The target is a UPF0223 family protein from Lactobacillaceae, possibly one domain of a longer chain.

Target sequence: MKPNYQYPLFEEWNRDELVKVFKLYQLVEDAYELNSGTNCQSLLAAYNDFKKIIPAKGEQRTLEREFEHNSGYNIFKCVKAAQNSNRKMFKMNK

Starting nanobody, numbered sequentially along the chain: QVQLQESGGGLVQAGGSLRLSCAASGRTDSINVMGWFRQAPGKEREFVAAVSWSSGITYYADSVKGRFTISRDNAKNTVFLQMNSLKPEDTAVYYCAGFNPLSYDSSSDDGIYWGKGTQVTVSS

This is the structural model for those sequences.
């Protein structure tokens, strides 16, 4: 069976899915931008929701690249840092 | 307790341009993402574009990339949608939307604020 969807991003998401993806984006932004950083558990939970919404890893990478192109922030590195942190809150280096 | 007011809709020929505005008032500290959705007759409301208030990062539906530009004026709690190279398929009611992804509650819809909509009609 061949894939035949062109671009299943924002236009195909219902409101809940869209907001959950924006939640991940905001938590990643906070990790880079806020002095208080971002909550590790919240970021990891948001990433799990993102993966459920977009189960294909190729599409996950496409969105992560678009986010990095727009923001300069790397979701994958941010998730890895949260996974390795012993702290409730963590910050990313710029 | 957020009010969203759209303006700038109208009738335009294909290939033309329009600029929509949406001003937010009230408890605007409860919004971090503002943007636009549209609904054509007989279709479901679909995402068009959004901007993050805190970061300035912009997002577009593929169908409008390269033709539409979203921008913001933080001092006035206003977003703009510049729509160029308009096509008849862009005909819809355009709704401004505002929400905070961190506080959104999917069980009640009370985390998304909607404007009343502005009609955009693109004639061939």
């Amino acid at each position: 069976m061949k894939p035949n969807y062109q671009y299943p991003l924002f236009e195909e998401w219902n409101r809940d899915e869209l907001v959950k993806v924006f939640k991940l984006y905001q938590l990643v932004e906070d990790a880079y931008e806020l002095n208080s950083g971002t909550n590790c558990q919240s970021l990891l939970a948001a990433y799990n929701d993102f993966k459920k919404i977009i189960p294909a890893k190729g599409e996950q990478r496409t969105l992560e690249r678009e986010f990095e192109h727009n923001s300069g922030y790397n979701i994958f590195k941010c998730v890895k840092a949260a996974q390795n942190s012993n702290r409730k809150m963590f910050k990313m280096n710029k | 307790q957020v009010q969203l007011q759209e303006s700038g809709g109208g009738l335009v020929q294909a290939g033309g341009s329009l600029r929509l505005s949406c001003a937010a008032s009230g408890r605007t500290d409860s919004i971090n993402v503002m943007g636009w959705f549209r609904q054509a007759p007989g279709k479901e409301r679909e995402f068009v574009a959004a901007v993050s208030w805190s970061s300035g990062i912009t997002y577009y539906a593929d169908s409008v990339k390269g033709r539409f530009t979203i921008s913001r004026d933080n001092a006035k709690n206003t977003v703009f949608l510049q729509m160029n190279s308009l096509k008849p398929e862009d005909t819809a009611v355009y709704y401004c939307a505002g929400f905070n992804p961190l506080s959104y509650d999917s069980s009640s819809d009370d985390g998304i604020y909607w404007g009343k909509g502005t009609q955009v009609t693109v004639s061939s």

The structures and binding outcomes below are all computed predictions, and no laboratory measurement supports them.

## S52T, P101D and Y104R

The first mutant combined three replacements, S52T, P101D and Y104R, and it ranked far lower than the starting design, which remained the current lead. In that lead, Ser52 in CDR2 only grazed the target's Glu29. In CDR3, Pro101 packed against the target's Phe22 and Lys23, while Tyr104 hydrogen-bonded to the target's Asp16 and lay against its Val19. The mutant gave no reliable complex, so its contacts could not be read. Placing a charged Asp where Pro101 met Phe22 may have hurt, but the trio cannot be untangled.

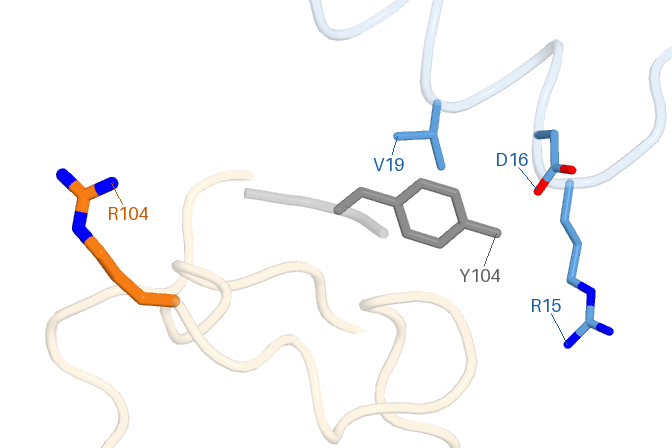
Y104R laid onto the earlier design's pose, near the target's Arg15, Asp16 and Val19, with the old side chain gray, the new one orange and the target's residues blue. Throughout, dashed lines are the polar contacts of just the one model drawn; a bond that most other predictions lack is treated as absent in the text.

## N100A

The replacement N100A, in CDR3, was predicted to be very harmful, and the current lead stayed in place. Asn100 had made only slight contact with the target's Gln26, and with Ala the model no longer settled on a trustworthy pose. So small a contact does not explain so large a predicted loss.

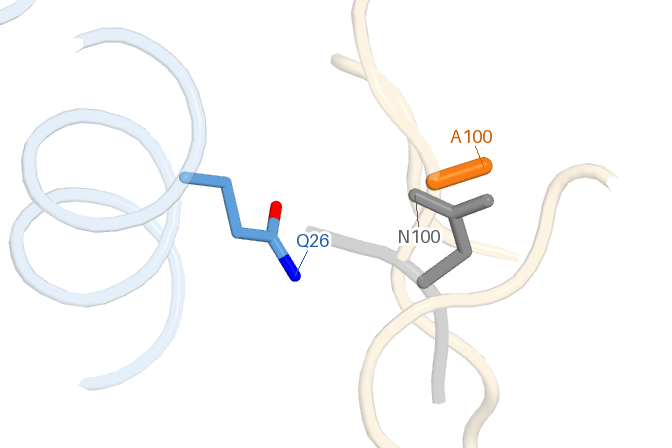
N100A in close-up, with the target's Gln26.

## Y104W

The replacement Y104W was predicted to be harmless, with no clear gain, so the current lead was kept. Tyr104 had hydrogen-bonded to the target's Asp16 and packed against Asp16 and Val19. Trp104 kept only the Val19 contact, and nearby the binder's Phe99 lost Val19 and its Leu102 lost Lys23. The hydrogen bond to Asp16 probably counted for little in the prediction.

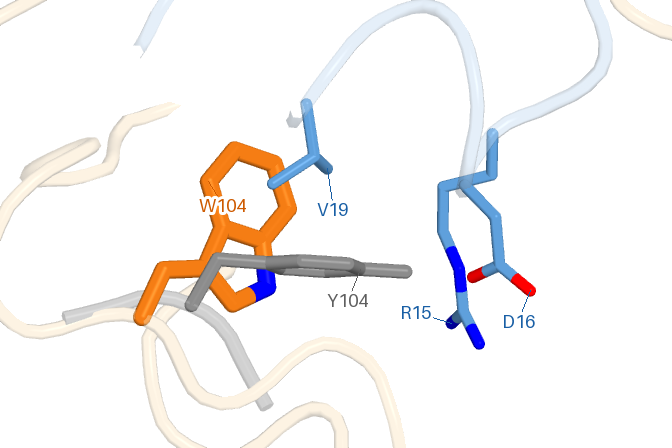
Y104W in close-up, with the target's Arg15, Asp16 and Val19.

## S54V

With the replacement S54V, in CDR2, predicted binding was about as strong as before, and the current lead did not change. Ser54 had grazed two acidic target residues, Glu29 and Glu33. Val54 grazed Gln26 instead, and the binder's Asn32 lost its hydrogen bond to that same Gln26. A nonpolar side chain has little to offer an acidic surface, which may be why nothing was gained.

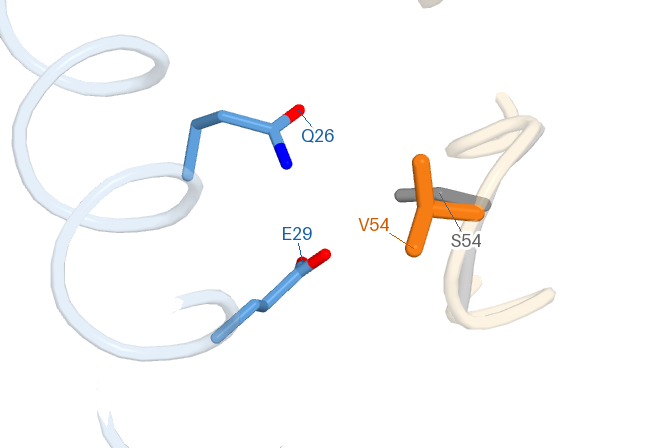
S54V in close-up, with the target's Gln26 and Glu29.

## N100G

The replacement N100G ranked far lower than the current lead, which was retained. As with Ala, the faint contact between Asn100 and the target's Gln26 gave way to a model with no dependable pose. Since both small residues failed in the prediction, Asn100 may matter more for the shape of CDR3 than for touching the target, though the contacts cannot show this.

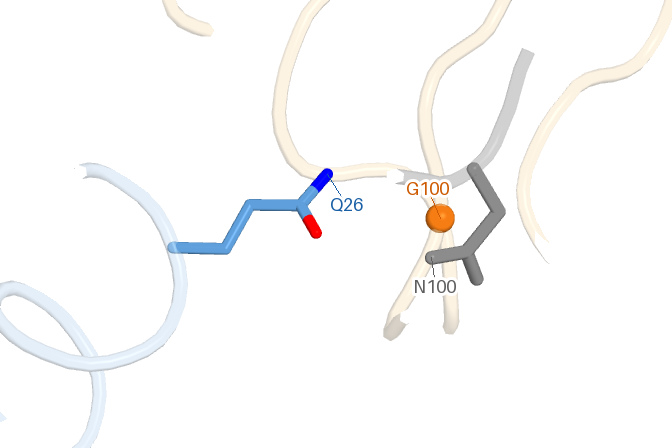
N100G in close-up, with the target's Gln26.

## S54R

The replacement S54R was predicted to improve binding, and this mutant became the current lead. Where Ser54 had only brushed the target's Glu29 and Glu33, Arg54 formed a salt bridge with Asp30. The binder's Leu102 lost its packing on Lys23. The likely reason for the gain is charge: a positive side chain suits this acidic stretch of the target, where neutral Val had brought no benefit.

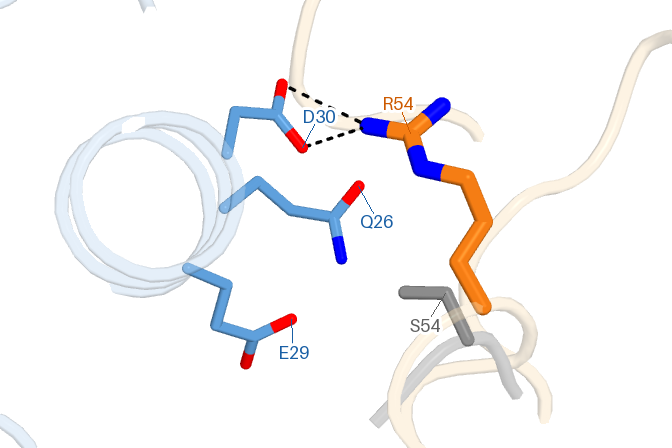
S54R in close-up, with the target's Gln26, Glu29 and Asp30.

## I57V, L102F and S106T

This mutant carried three replacements, I57V in CDR2 with L102F and S106T in CDR3, and its predicted binding was weaker, so the S54R design remained the current lead. Ile57 had packed on the target's Glu29, Ser71 and Tyr73; Val57 touched Asn70 and Ser71. Phe102 kept Gln26 and Leu27 and added Lys23, and Thr106 packed on Asp16, which Ser106 had only skimmed. The contacts show losses and gains, and do not reveal which replacement was to blame.

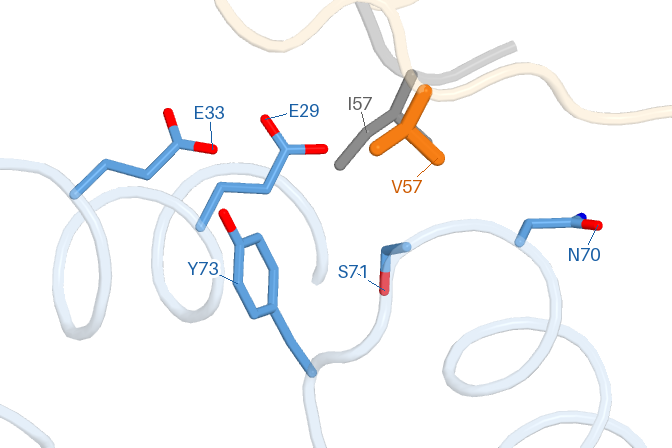
I57V in close-up, with the target's Glu29, Glu33, Asn70, Ser71 and Tyr73.

## Y59I

The replacement Y59I, in CDR2, ranked level with the current lead, which was not replaced. Tyr59 had packed on the target's Phe22, Tyr25 and Phe67 and hydrogen-bonded to Glu29. The binder shifted in the new model, and Ile59 kept Phe22 while reaching Trp13, Leu18 and Val21. New hydrophobic contacts may have made up for the lost aromatic and polar ones.

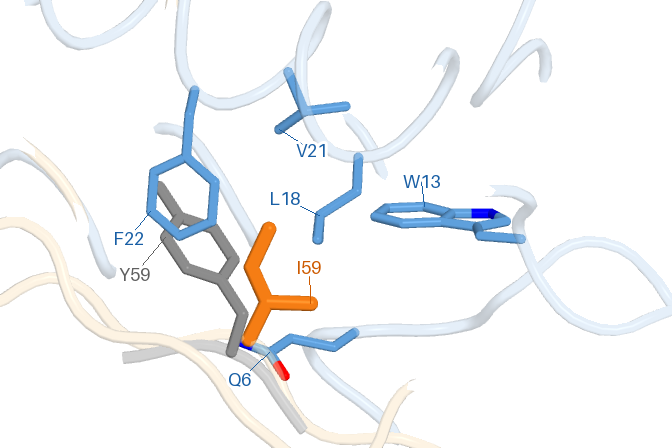
Y59I, with the old binder laid onto the new pose, near the target's Trp13, Leu18, Val21 and Phe22.

## I112P

The replacement I112P, late in CDR3, was predicted to impair binding, and the current lead carried on unchanged. Ile112 had packed on the target's Arg15 and Val19, but Pro112 kept only Arg15. The pose also shifted: the binder's Phe99 gained Leu18 while its Phe47 lost it. The smaller Pro probably covered the target's hydrophobic Val19 less well.

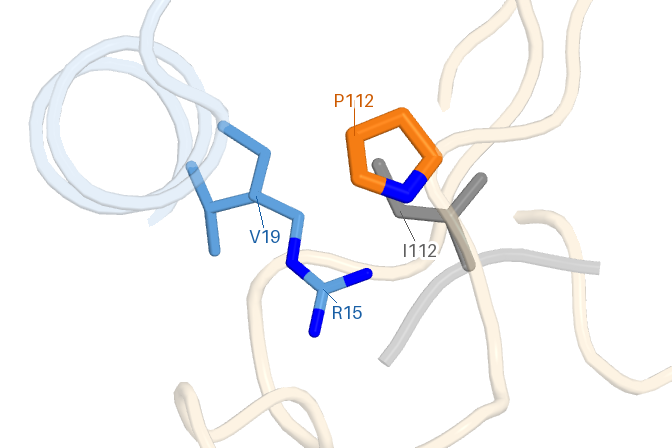
I112P in close-up, with the target's Arg15 and Val19.

## F99A

Predicted binding was weaker with the replacement F99A, in CDR3, so the current lead held. Phe99 had packed on the target's Val19 and Phe22, while Ala99 had no lasting contact with the target. Elsewhere the binder gained a salt bridge from Arg54 to Glu33 and packing of Asn32 on Gln26 and Leu102 on Lys23. These did not make up the difference, probably because a large hydrophobic contact had gone.

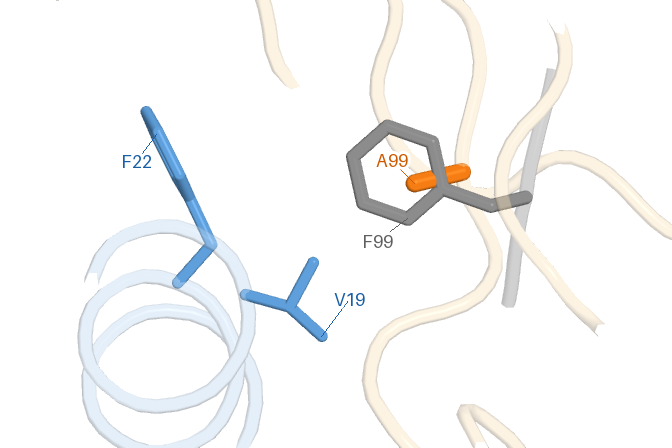
F99A in close-up, with the target's Val19 and Phe22.

## I57S, T58S and Y104K

Three replacements came together here, I57S and T58S in CDR2 and Y104K in CDR3, and the mutant ranked far lower than the current lead, which stayed. Ile57 had packed on the target's Glu29, Ser71 and Tyr73, the backbone of Thr58 had hydrogen-bonded to Asn70, and Tyr104 had engaged Asp16 and Val19. No confident complex emerged, so none of these contacts could be followed. Less hydrophobic surface at position 57 may have contributed, but the trial does not isolate it.

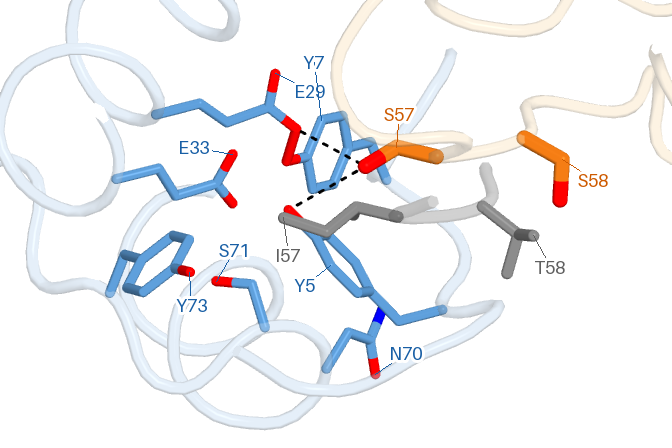
I57S and T58S in close-up, with the target's Glu29, Asn70, Ser71 and Tyr73 among the residues drawn.

## Y59W

The replacement Y59W was predicted to be harmful, and the current lead was unaffected. Trp59 still packed on the target's Phe22 and Tyr25, but the contact with Phe67 and the hydrogen bond to Glu29 were gone. Ile59 had lost those two as well without a predicted penalty, so they cannot be the whole story. The bulk of Trp may simply fit less well here.

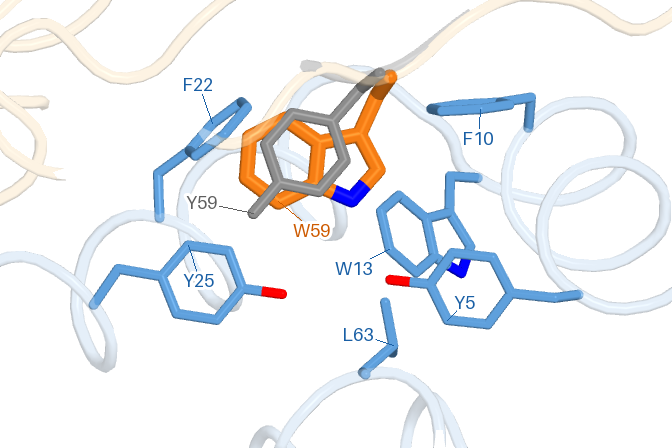
Y59W, with the old binder laid onto the new pose, near the target's Phe10, Trp13, Phe22 and Tyr25.

## S52F

The replacement S52F, in CDR2, was predicted to be helpful, and its mutant became the current lead, now carrying S54R and S52F. Ser52 had hydrogen-bonded to the target's Gln26 and Glu29. Phe52 packed on Phe22, Tyr25 and Gln26 instead, even as the binder's Tyr59 lost its hydrogen bond to Glu29. A large aromatic side chain probably suits the target's aromatic pair, Phe22 and Tyr25.

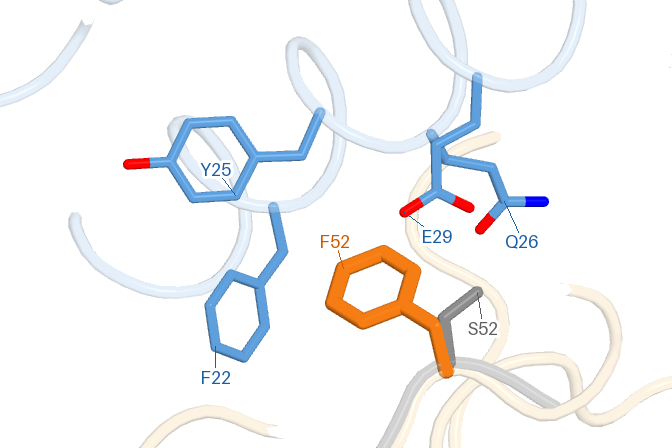
S52F in close-up, with the target's Phe22, Tyr25, Gln26 and Glu29.

## N32G, A50Y and D105S

Combining the replacements N32G in CDR1, A50Y in CDR2 and D105S in CDR3 was predicted to impair binding severely, and the current lead was kept. Gly32 merely skimmed the target's Gln26, on which Asn32 had packed. Tyr50 kept Ala50's contact with Phe22 and added Leu18, while position 105 had no steady contact before or after. The binder's Ser63 lost its side-chain hydrogen bond to Glu11, and Tyr104 lost Asp16. The bulk of Tyr50 may have disturbed its surroundings, but no single replacement can be blamed.

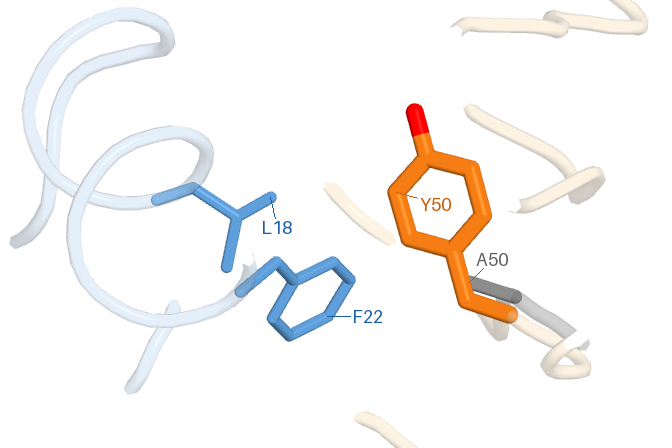
A50Y in close-up, with the target's Leu18 and Phe22.

## Y104R

As a single replacement, Y104R made almost no difference to predicted binding, and the current lead stayed as it was. Tyr104's contacts with the target's Asp16 and Val19 disappeared, and Arg104 made no steady ones of its own. Elsewhere the binder's Thr58 gained a backbone hydrogen bond to Asn70, and Tyr59 and Leu102 packed on Phe67 and Lys23. As with Trp104, the result suggests that this position adds little.

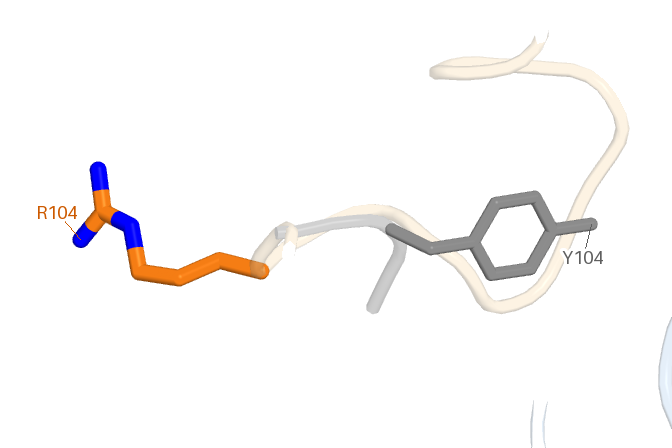
Y104R, with the old binder laid onto the new pose and no target residue close enough to be drawn.

## Y59R

The replacement Y59R ranked far lower, leaving the current lead in place. Tyr59 had packed on the target's Phe10, Phe22 and Tyr25. Arg59 kept the last two and formed a salt bridge with Glu66, but lost Phe10. A charged side chain among aromatic residues probably cost more than the salt bridge returned.

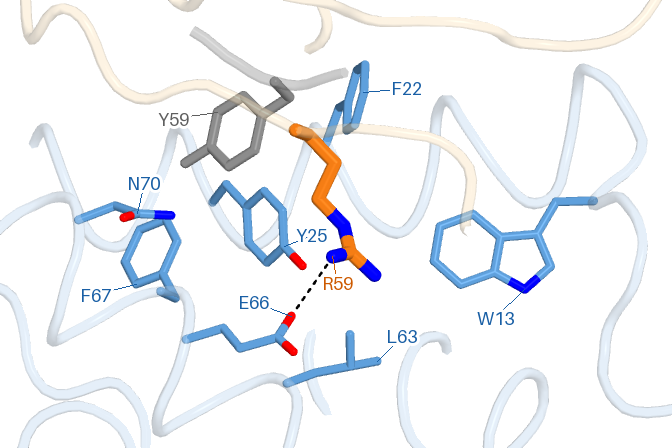
Y59R in close-up, with the target's Phe22, Tyr25, Glu66 and Phe67 among the residues drawn.

## F52V

The replacement F52V was predicted to be very harmful, so Phe52 stayed in the current lead. Phe52 had packed on the target's Phe22, Tyr25 and Gln26, but Val52 reached only Phe22. The binder's Phe37 and Phe47 also lost packing on Leu18 and Phe22. Val is smaller and not aromatic, and probably filled the site poorly.

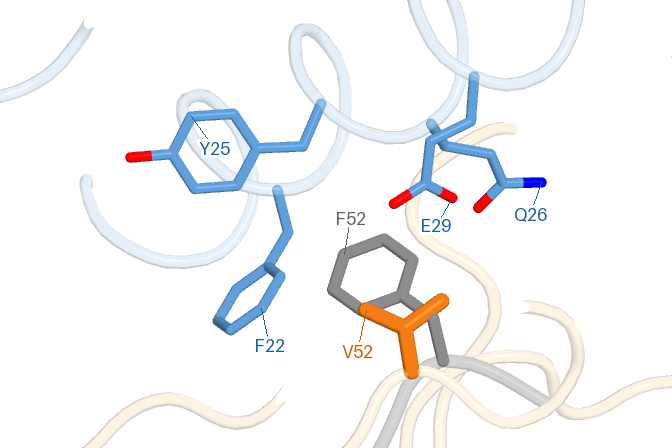
F52V in close-up, with the target's Phe22, Tyr25, Gln26 and Glu29.

## F52L, S55D and Y104F

With F52L and S55D in CDR2 and Y104F in CDR3 replaced together, predicted binding was far weaker, and the current lead survived. Leu52 kept only the target's Phe22. Ser55 had hydrogen-bonded to Glu29, whereas Asp55 set a like charge beside it while hydrogen-bonding to Tyr73. Phe104 held Val19 without the hydrogen bond to Asp16. The smaller side chain at 52 and the repulsion at 55 are both plausible causes, but the trial does not separate them.

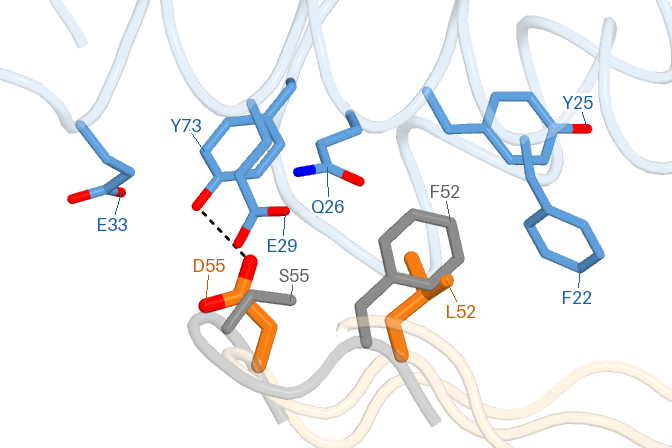
F52L and S55D in close-up, with the target's Phe22, Tyr25, Glu29 and Tyr73 among the residues drawn.

## I57A, S106P and I112W

The mutant joining I57A in CDR2 with S106P and I112W in CDR3 was predicted to improve binding and became the current lead. Ala57 kept Ile57's contacts with the target's Asn70 and Ser71, and Pro106 only grazed Asp16. Trp112 packed on Arg15 and also on Val19, which Ile112 had not been touching in the previous lead. The broad aromatic surface of Trp112 may have helped, but the gain belongs to the three replacements together.

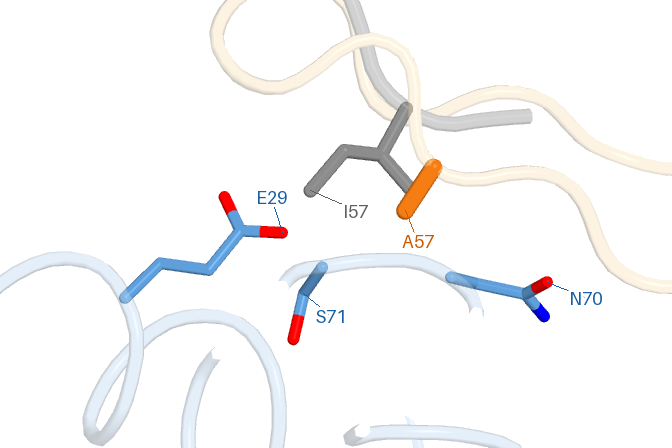
I57A in close-up, with the target's Glu29, Asn70 and Ser71.

## The final design

The best design overall is this last mutant, which carries S52F, S54R, I57A, S106P and I112W and ranks far higher than the start in the predictions.

Final nanobody: QVQLQESGGGLVQAGGSLRLSCAASGRTDSINVMGWFRQAPGKEREFVAAVFWRSGATYYADSVKGRFTISRDNAKNTVFLQMNSLKPEDTAVYYCAGFNPLSYDPSSDDGWYWGKGTQVTVSS

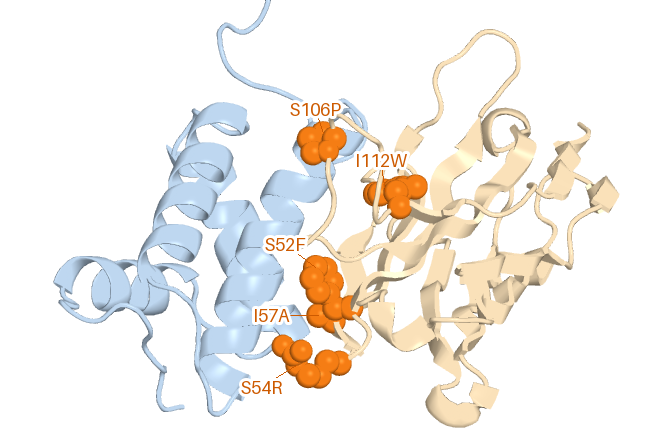
The whole final complex, with the target pale blue, the binder pale orange and the side chains that differ from the start shown as orange spheres.

## What this target wants from a binder

The predictions favor a hydrophobic, largely aromatic core facing the target's Phe22, Tyr25, Leu18 and Val19, with positive charge beside its acidic residues.

Position 52 is the clearest case. Phe was predicted to help, Val to hurt badly, and Leu appeared only in a failing combination. At position 59, Tyr is favored and Ile looks tolerable, while Trp ranked lower and Arg much lower. Position 99 calls for a large hydrophobic side chain, since Ala lost the contacts with Val19 and Phe22. Position 112 seems to want one that reaches Val19: Pro did worse, and Trp did well, though only alongside two other replacements.

At position 54, Arg is favored for its salt bridge with Asp30, where Val brought nothing. Acidic side chains look risky near Glu29, although S55D was never tried alone.

Asn100 is best left alone, for reasons the contacts do not show. Position 104 is more forgiving, since Trp and Arg each changed little by themselves. Position 57 remains unsettled: Ala appeared in a successful combination, Val and Ser in unsuccessful ones. The small Ala50 is a sensible choice to keep, but the evidence against Tyr there also comes from a combination.